# Nanobody variants against an archaeal CGGC domain-containing protein

Target sequence: MVSVSRPVPYDRIVKELNGSEQVAIVACNSCANYCQTGGRRAMSSMRTSLISDGFNVVSSHIVTKACILSDLRGVDLPDGVDTVLMMACVSGCRAARRLFQGKKVLSTNVTLGIGYYDSSRKGSVLVSPYPGYQDEVGKAFPGIREDGSPASRCDR

Starting nanobody, numbered sequentially like the target: QVQLAETGGGLVQPGGARTLSCAASESGSSLTTEGWYRQAPGKPRELVAEIKSKKKTKYGDSLKGRFTISRDNAANTVNLQMNNLAPEDTALYYCNAMNSRSRNEKFYWGQGTQVTVSS

Predicted starting complex, target first:
Amino acid sequence: MVSVSRPVPYDRIVKELNGSEQVAIVACNSCANYCQTGGRRAMSSMRTSLISDGFNVVSSHIVTKACILSDLRGVDLPDGVDTVLMMACVSGCRAARRLFQGKKVLSTNVTLGIGYYDSSRKGSVLVSPYPGYQDEVGKAFPGIREDGSPASRCDR
Amino acid sequence: QVQLAETGGGLVQPGGARTLSCAASESGSSLTTEGWYRQAPGKPRELVAEIKSKKKTKYGDSLKGRFTISRDNAANTVNLQMNNLAPEDTALYYCNAMNSRSRNEKFYWGQGTQVTVSS
């Protein structure tokens, strides 16, 4: 049983950044990794996009489960980090707000509910939706774009 | 805290050559990736070249074999040899380095050195 999430569009993430702040990226390597909204590859893609757009990325971190405080305590944030981008589910983001008090903590993901990983679809299938996501039940995440292609640069 | 200092920028004639150098502070011996980025006005910042583990090189798609990255371990510098420069190579060139320790990656940036290729 895993949390099921999809990415917030990149353009909306960067609108929350002022361009002068020191940014750290923290990515969950569990539920969000199964949805490709976390994990090392998604984290590297986010970092590359932010660097390309001139943002001051000063660190990136992989945690096994961002919702487990002991795992999250292993994050070695540099002094002076202003903003933490959490590539995690809502539980991981709430844990980060508790742990990284005094910093701006932004989620890069929308959490849709609870489901299971399906290796044949290489994604997590939504089973128990949060309010507002009933129409997403049975879909796999990451999903295939309507034209069958990977997400655009803004969604990478 | 690692500090990076770039040198070697300036004005260059088209077809000319230039070597940029990046010196790391004493704490830079733990760096796992070192490299160069550039940013022209109004353009995104792009990778020029990087060295991983002090020996594995990688170049950005825009190079075309004109640029070479190397490391001088005795001087603790990372050098970018740029040959056959053209006006499109005009940019602010940044030294970049990473300290990767298991699940934690820290990044360091120099202030940048300007290379201008005049027509």

All structures and outcomes below are computational predictions, and none was confirmed by experiment.

## 1. Arg103His/Glu105Asn

Arg103His/Glu105Asn, in the nanobody's CDR3 loop, weakened the modelled interaction relative to the starting design. Asn105 still hydrogen-bonded to target Ser60 but lost the glutamate's salt bridges with target Arg40 and Arg47. His103 kept the backbone hydrogen bond to target Ile62 and added a hydrogen bond to Arg40, which apparently did not compensate.

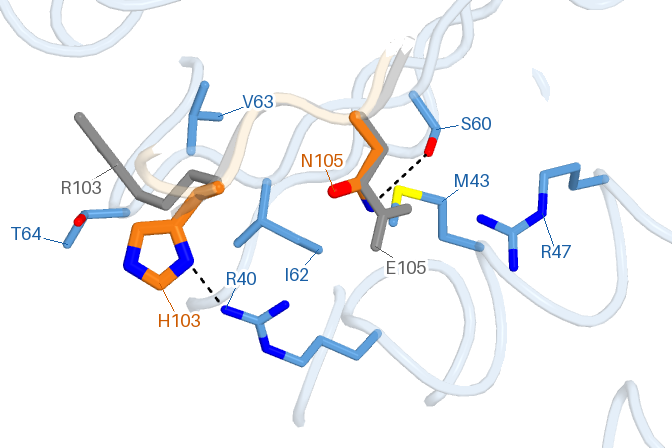
Arg103His/Glu105Asn near target Arg40, Arg47, Ser60 and Ile62, with old side chains gray, new ones orange and target residues blue. Dashes in these pictures mark polar contacts in a single prediction; the text follows the consensus of the predictions, so the two can differ.

## 2. Arg103Lys/Glu105Asp

With Arg103Lys/Glu105Asp, the modelled interaction was essentially unchanged. The shorter Asp105 retained the salt bridge to target Arg47 but lost Arg40 and the side-chain hydrogen bond to target Ser60. New hydrogen bonds, from Lys103 to target Thr64 and from framework Trp109 to the target Val57 backbone, may have offset this.

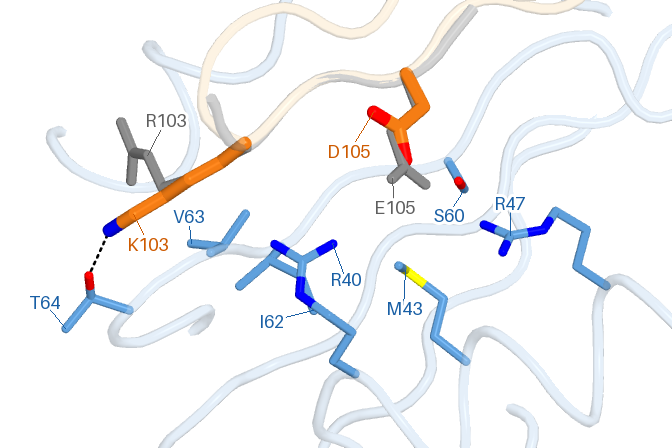
Arg103Lys/Glu105Asp beside target Arg40, Arg47, Ser60 and Thr64.

## 3. Arg103Gln/Phe107Ile

The CDR3 mutations Arg103Gln/Phe107Ile left the modelled interaction about level. Like phenylalanine, Ile107 lay against target Arg47, Val58 and Ser59 and bonded to the Val58 backbone, though it traded contact with Ser60 for Val57. Gln103 held target Ile62 through the backbone alone. An aromatic ring at 107 thus appeared dispensable.

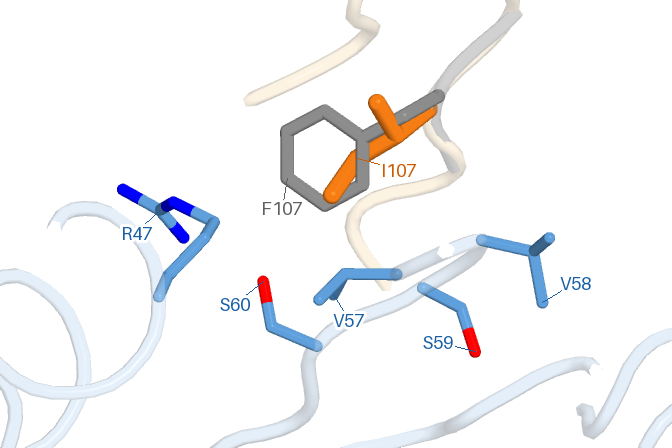
Phe107Ile against target Arg47 and Val57 to Ser60.

## 4. Arg103Trp/Phe107Gln

The modelled interaction became much weaker with Arg103Trp/Phe107Gln. No reliable binding pose emerged, so contacts could not explain the result. The bulk of Trp103, the loss of hydrophobic packing at 107, or both could have been responsible.

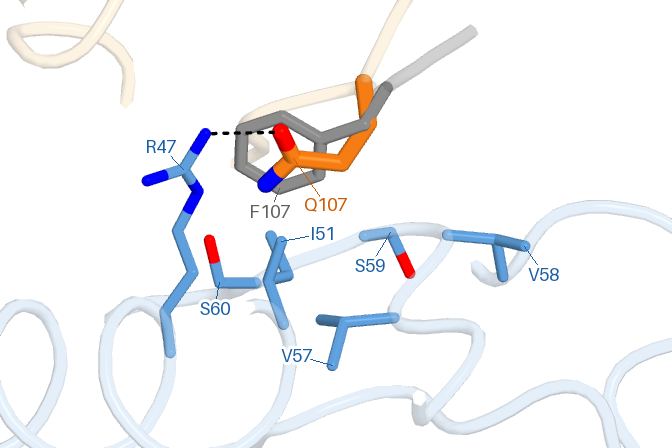
Phe107Gln with target Arg47, Ile51 and Val58.

## 5. Arg103Lys/Phe107Leu

Arg103Lys/Phe107Leu made little difference to the modelled interaction. Leu107 preserved packing against target Arg47, Val58 and Ser59, and the backbone bonds at 103 and 107 survived. Nanobody Met98 gained contact with Arg47, while Lys106 lost target Pro78. Again, an aliphatic side chain seemed an adequate substitute for phenylalanine.

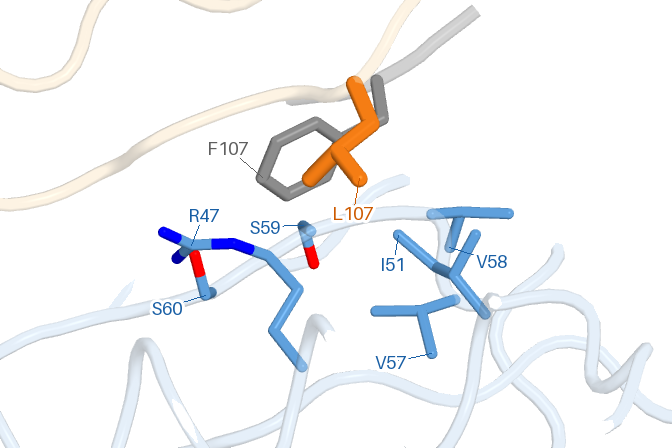
Phe107Leu beside target Arg47, Val58 and Ser59.

## 6. Asn104Ser/Glu105His

Asn104Ser/Glu105His, in CDR3, gave a weaker modelled interaction. Ser104 still touched target His61 but lacked the asparagine's hydrogen bonds to His61 and the target Asp76 backbone. His105 kept only the backbone bond to target Ser60, giving up the salt bridges to Arg40 and Arg47.

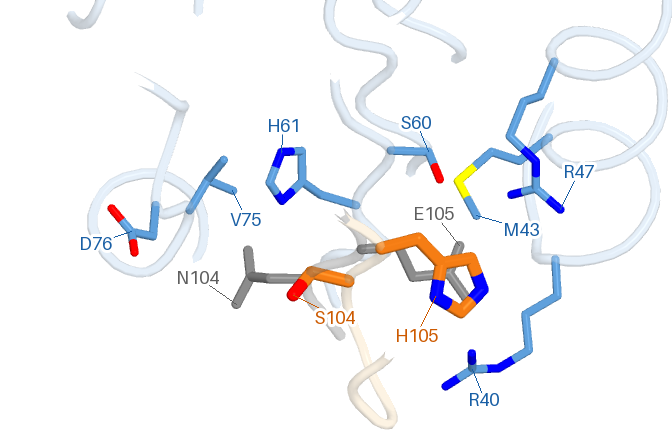
Asn104Ser/Glu105His among target Arg40, Arg47, His61 and Asp76.

## 7. Asn104Ser/Glu105Gln

After Asn104Ser/Glu105Gln, the modelled interaction stayed about as strong as in the starting design, still the running best. Ser104 lost the same bonds as before, but Gln105 hydrogen-bonded to target Arg47 and Ser60. Only position 105 differed from variant 6, suggesting that a glutamate-length polar side chain could serve there without a charge.

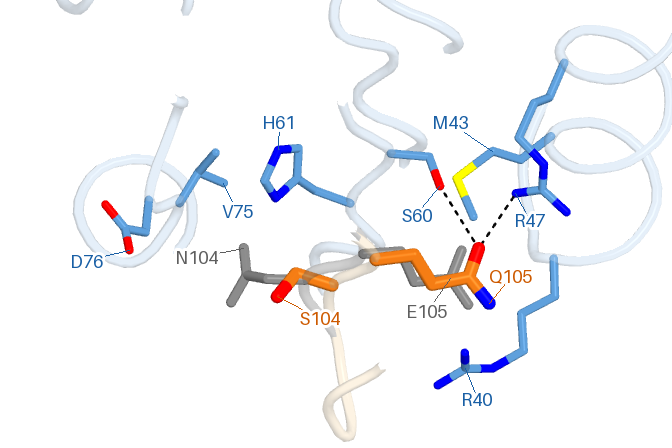
Asn104Ser/Glu105Gln near target Arg47, Ser60 and His61.

## 8. Asn99Arg/Arg103Gly

Asn99Arg/Arg103Gly strengthened the modelled interaction and became the running best. CDR3 position 99 had no persistent target contact before or after. Gly103 gave up packing against target Ile62 but kept the backbone bond. The contacts did not explain the gain, which could have come from either mutation.

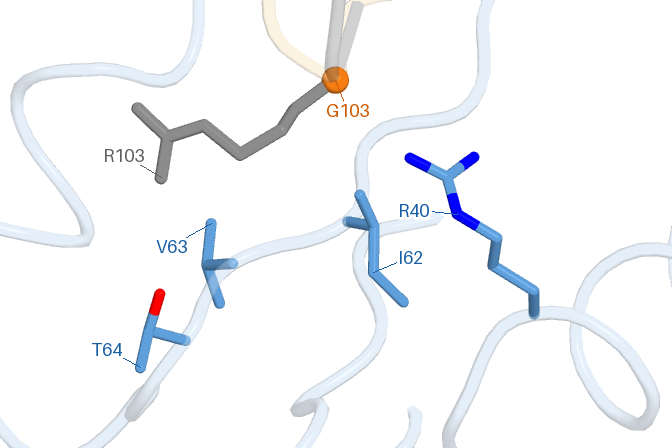
Arg103Gly next to target Arg40 and Ile62.

## 9. Ser102Gly/Lys106Tyr

A stronger modelled interaction followed Ser102Gly/Lys106Tyr, and both CDR3 mutations were carried forward. Lys106 had formed a salt bridge with target Asp76 and touched Pro78. Tyr106 instead hydrogen-bonded to the Asp76 backbone and rested against target Ser59, His61 and Pro78. This broader contact plausibly helped, although Gly102, which like the serine made no lasting contact, may have contributed.

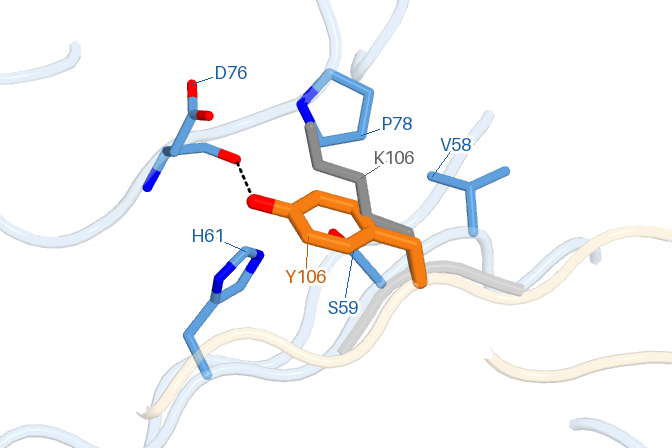
Lys106Tyr among target Ser59, His61, Asp76 and Pro78.

## 10. Gly103Arg/Tyr106Trp

Gly103Arg/Tyr106Trp roughly matched the running best in modelled strength and was not kept. Trp106 preserved the bond to the target Asp76 backbone and packed against Asp76 and Pro78, but left Ser59 and His61. Arg103 added contact with target Ile62 and a hydrogen bond to Thr64, possibly balancing that loss.

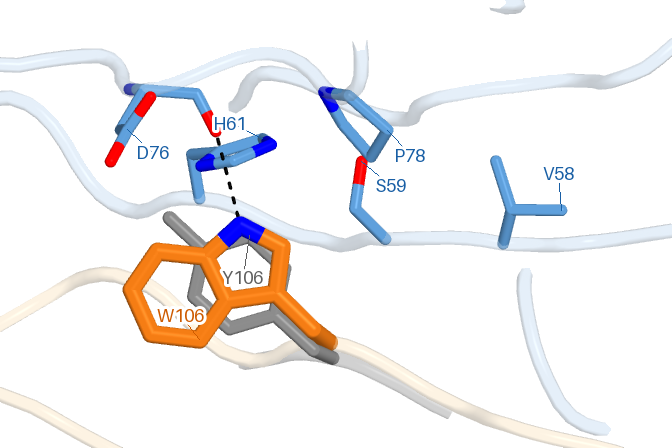
Tyr106Trp near target His61, Asp76 and Pro78.

## 11. Gly103Arg/Phe107Tyr

Gly103Arg/Phe107Tyr weakened the modelled interaction sharply. The nanobody adopted a different pose, in which Arg103 only grazed target Ile62 and Thr64, and the Tyr107 backbone paired with target Ser60 instead of Val58. Arginine at 103 had been tolerated earlier, but the shift could not be assigned to either mutation alone.

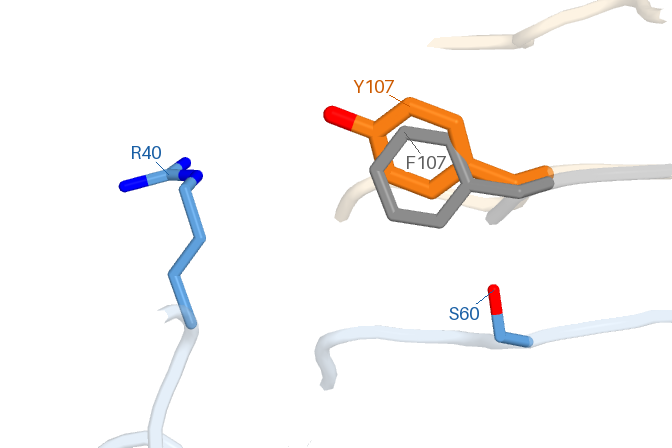
Phe107Tyr near target Arg40 and Ser60, with the previous nanobody superimposed on the new pose.

## 12. Gly103Ala/Tyr106Val

The modelled interaction weakened with Gly103Ala/Tyr106Val. Ala103 kept the backbone bond to target Ile62 and added packing there. The short Val106 reached only target Pro78, losing Ser59, His61 and the hydrogen bond to Asp76, which was the likelier source of the decline.

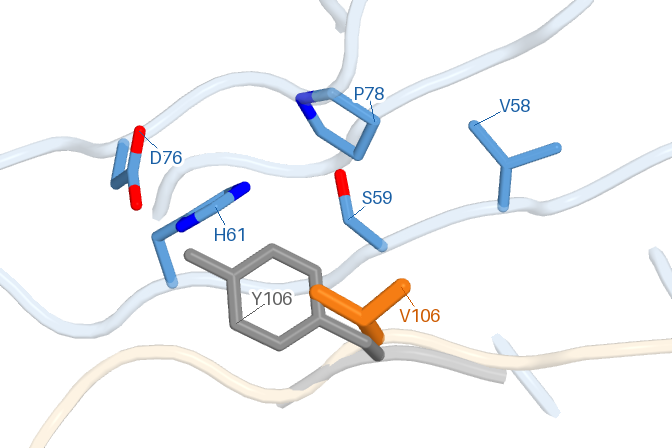
Tyr106Val beside target Ser59, His61, Asp76 and Pro78.

## 13. Gly103Leu/Tyr106Lys

Gly103Leu/Tyr106Lys produced a weaker modelled interaction than the running best. Leu103 packed against target Ile62, and Lys106 restored the salt bridge to target Asp76 while losing Ser59 and His61. Charge pairing seemed less useful here than the tyrosine's ring and hydrogen bond, although a cost from Leu103 could not be excluded.

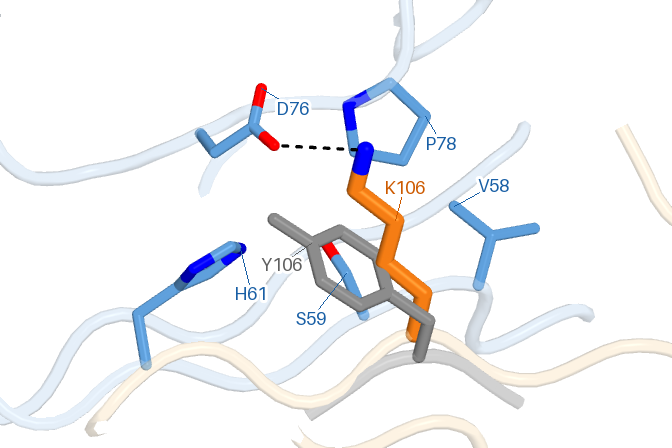
Tyr106Lys near target His61, Asp76 and Pro78.

## 14. Tyr106Thr/Phe107Tyr

With Tyr106Thr/Phe107Tyr, the modelled interaction was weaker. Tyr107 retained the phenylalanine's contacts and added hydrogen bonds to target Arg47 and Ser60. Thr106, however, scarcely reached target Val58, Ser59 and Pro78. As with valine, a small side chain at 106 probably left too much surface uncovered.

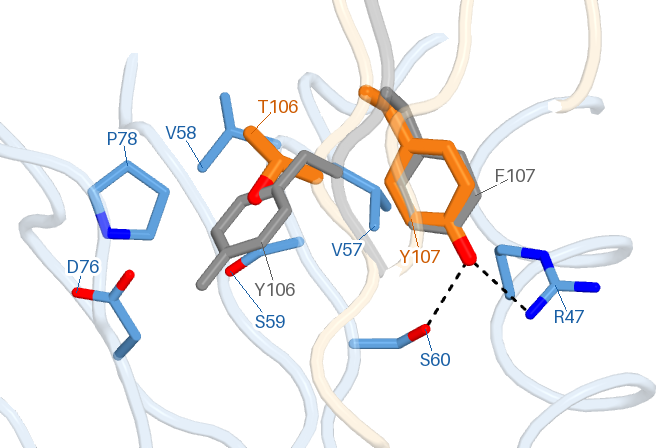
Tyr106Thr/Phe107Tyr among target Arg47, Ser59, Ser60 and Pro78.

## 15. Gly103Asp/Asn104Arg

Gly103Asp/Asn104Arg made the modelled interaction far weaker. Asp103 gained a salt bridge with target Arg40, but Arg104 lost the asparagine's hold on target His61 and Asp76, keeping only a bond to the Gly74 backbone. Serine at 104 had been tolerated in variant 7, so arginine's bulk or charge, or Asp103 itself, may have added to the cost.

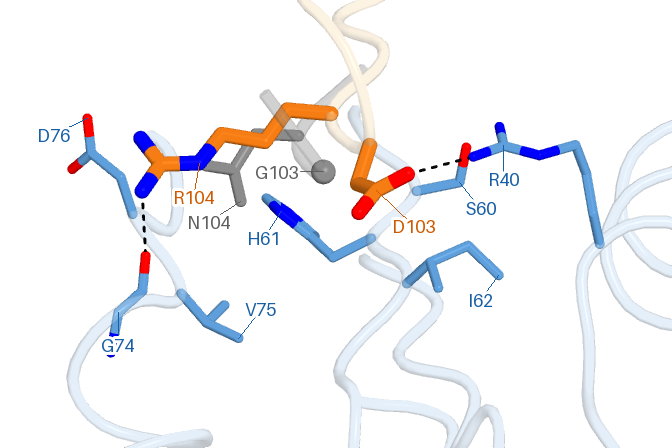
Gly103Asp/Asn104Arg near target Arg40, His61, Gly74 and Asp76.

## 16. Lys52Thr/Phe107Tyr

The modelled interaction grew stronger with Lys52Thr/Phe107Tyr, which became the running best. Nanobody position 52, in CDR2, had no persistent target contact either way. Tyr107 kept the ring packing and added hydrogen bonds to target Arg47 and Ser60, while Asn104 lost its bonds to the target Gly74 and Asp76 backbones and Glu105 its side-chain bond to Ser60. The new hydroxyl plausibly helped, but it was not isolated from Thr52, and variants 11 and 14 showed that it guaranteed no gain.

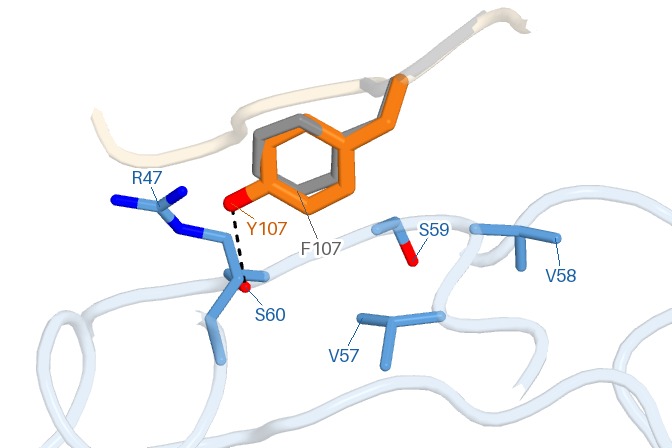
Phe107Tyr against target Arg47, Val58 and Ser60.

## 17. Thr57Ile/Gly103Ser

Thr57Ile/Gly103Ser had no appreciable effect on the modelled interaction and was not retained. Nanobody position 57, in CDR2, remained without steady target contact. Ser103 kept the backbone bond to target Ile62 and added packing, consistent with this position acting mainly through its backbone.

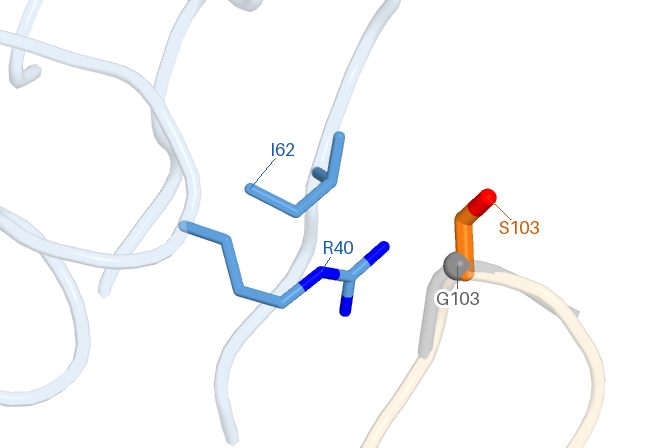
Gly103Ser beside target Arg40 and Ile62.

## 18. Tyr106Phe/Tyr107Arg

Tyr106Phe/Tyr107Arg led to a much weaker modelled interaction. Phe106 kept the ring contacts but lost the hydrogen bond to target Asp76. Arg107 lost the tyrosine's side-chain hydrogen bonds and much of its packing, and placed a positive charge near target Arg47. Repulsion there probably contributed.

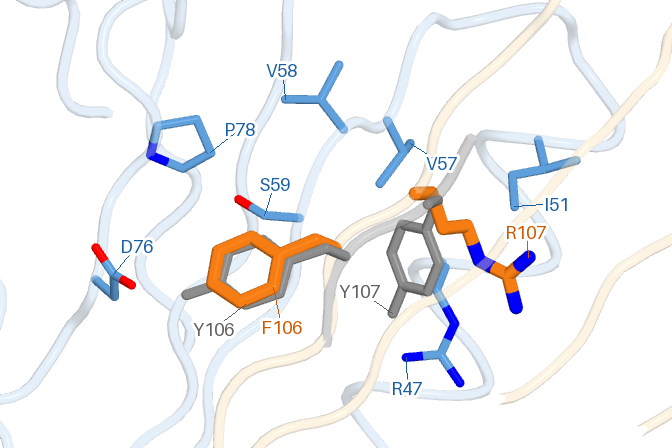
Tyr106Phe/Tyr107Arg near target Arg47, Ile51, Asp76 and Pro78.

## Final design and target preferences

Variant 16 was the best overall, carrying Lys52Thr/Asn99Arg/Ser102Gly/Arg103Gly/Lys106Tyr/Phe107Tyr. Its interface was predicted with confidence, and its modelled interaction was far stronger than the starting design's.

Final sequence: QVQLAETGGGLVQPGGARTLSCAASESGSSLTTEGWYRQAPGKPRELVAEITSKKKTKYGDSLKGRFTISRDNAANTVNLQMNNLAPEDTALYYCNAMRSRGGNEYYYWGQGTQVTVSS

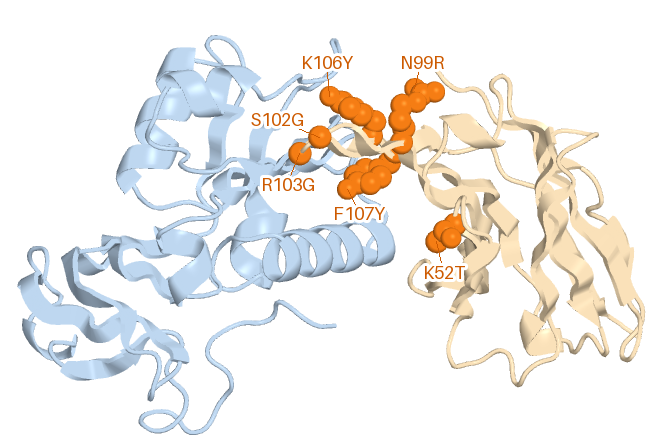
The final complex, with the target pale blue, the nanobody pale orange and the mutated side chains as orange spheres.

The predictions favored a CDR3 running along the target's strand, with nanobody positions 103, 105 and 107 bonded backbone to backbone with target Ile62, Ser60 and Val58. Framework Tyr37 and Trp109 covered target Ile51, and Pro44 and Arg45 met target Ser52 in the same helix. These framework residues were never varied.

Glycine or serine sufficed at 103, and asparagine at 104 engaged target His61. Position 105 favored an acid or glutamine able to reach target Arg40 or Arg47. Position 106 favored a large aromatic hydrogen-bond donor, tyrosine or tryptophan, reaching target Pro78 and the Asp76 backbone. Position 107 favored hydrophobic bulk against target Arg47 and the strand, with tyrosine adding hydrogen bonds in the best design.

On the evidence of paired mutations, the predictions argued against arginine at 104, asparagine or histidine at 105, small side chains at 106, and glutamine or arginine at 107. Arg103 with Tyr107 changed the predicted pose, so that combination was also one to avoid.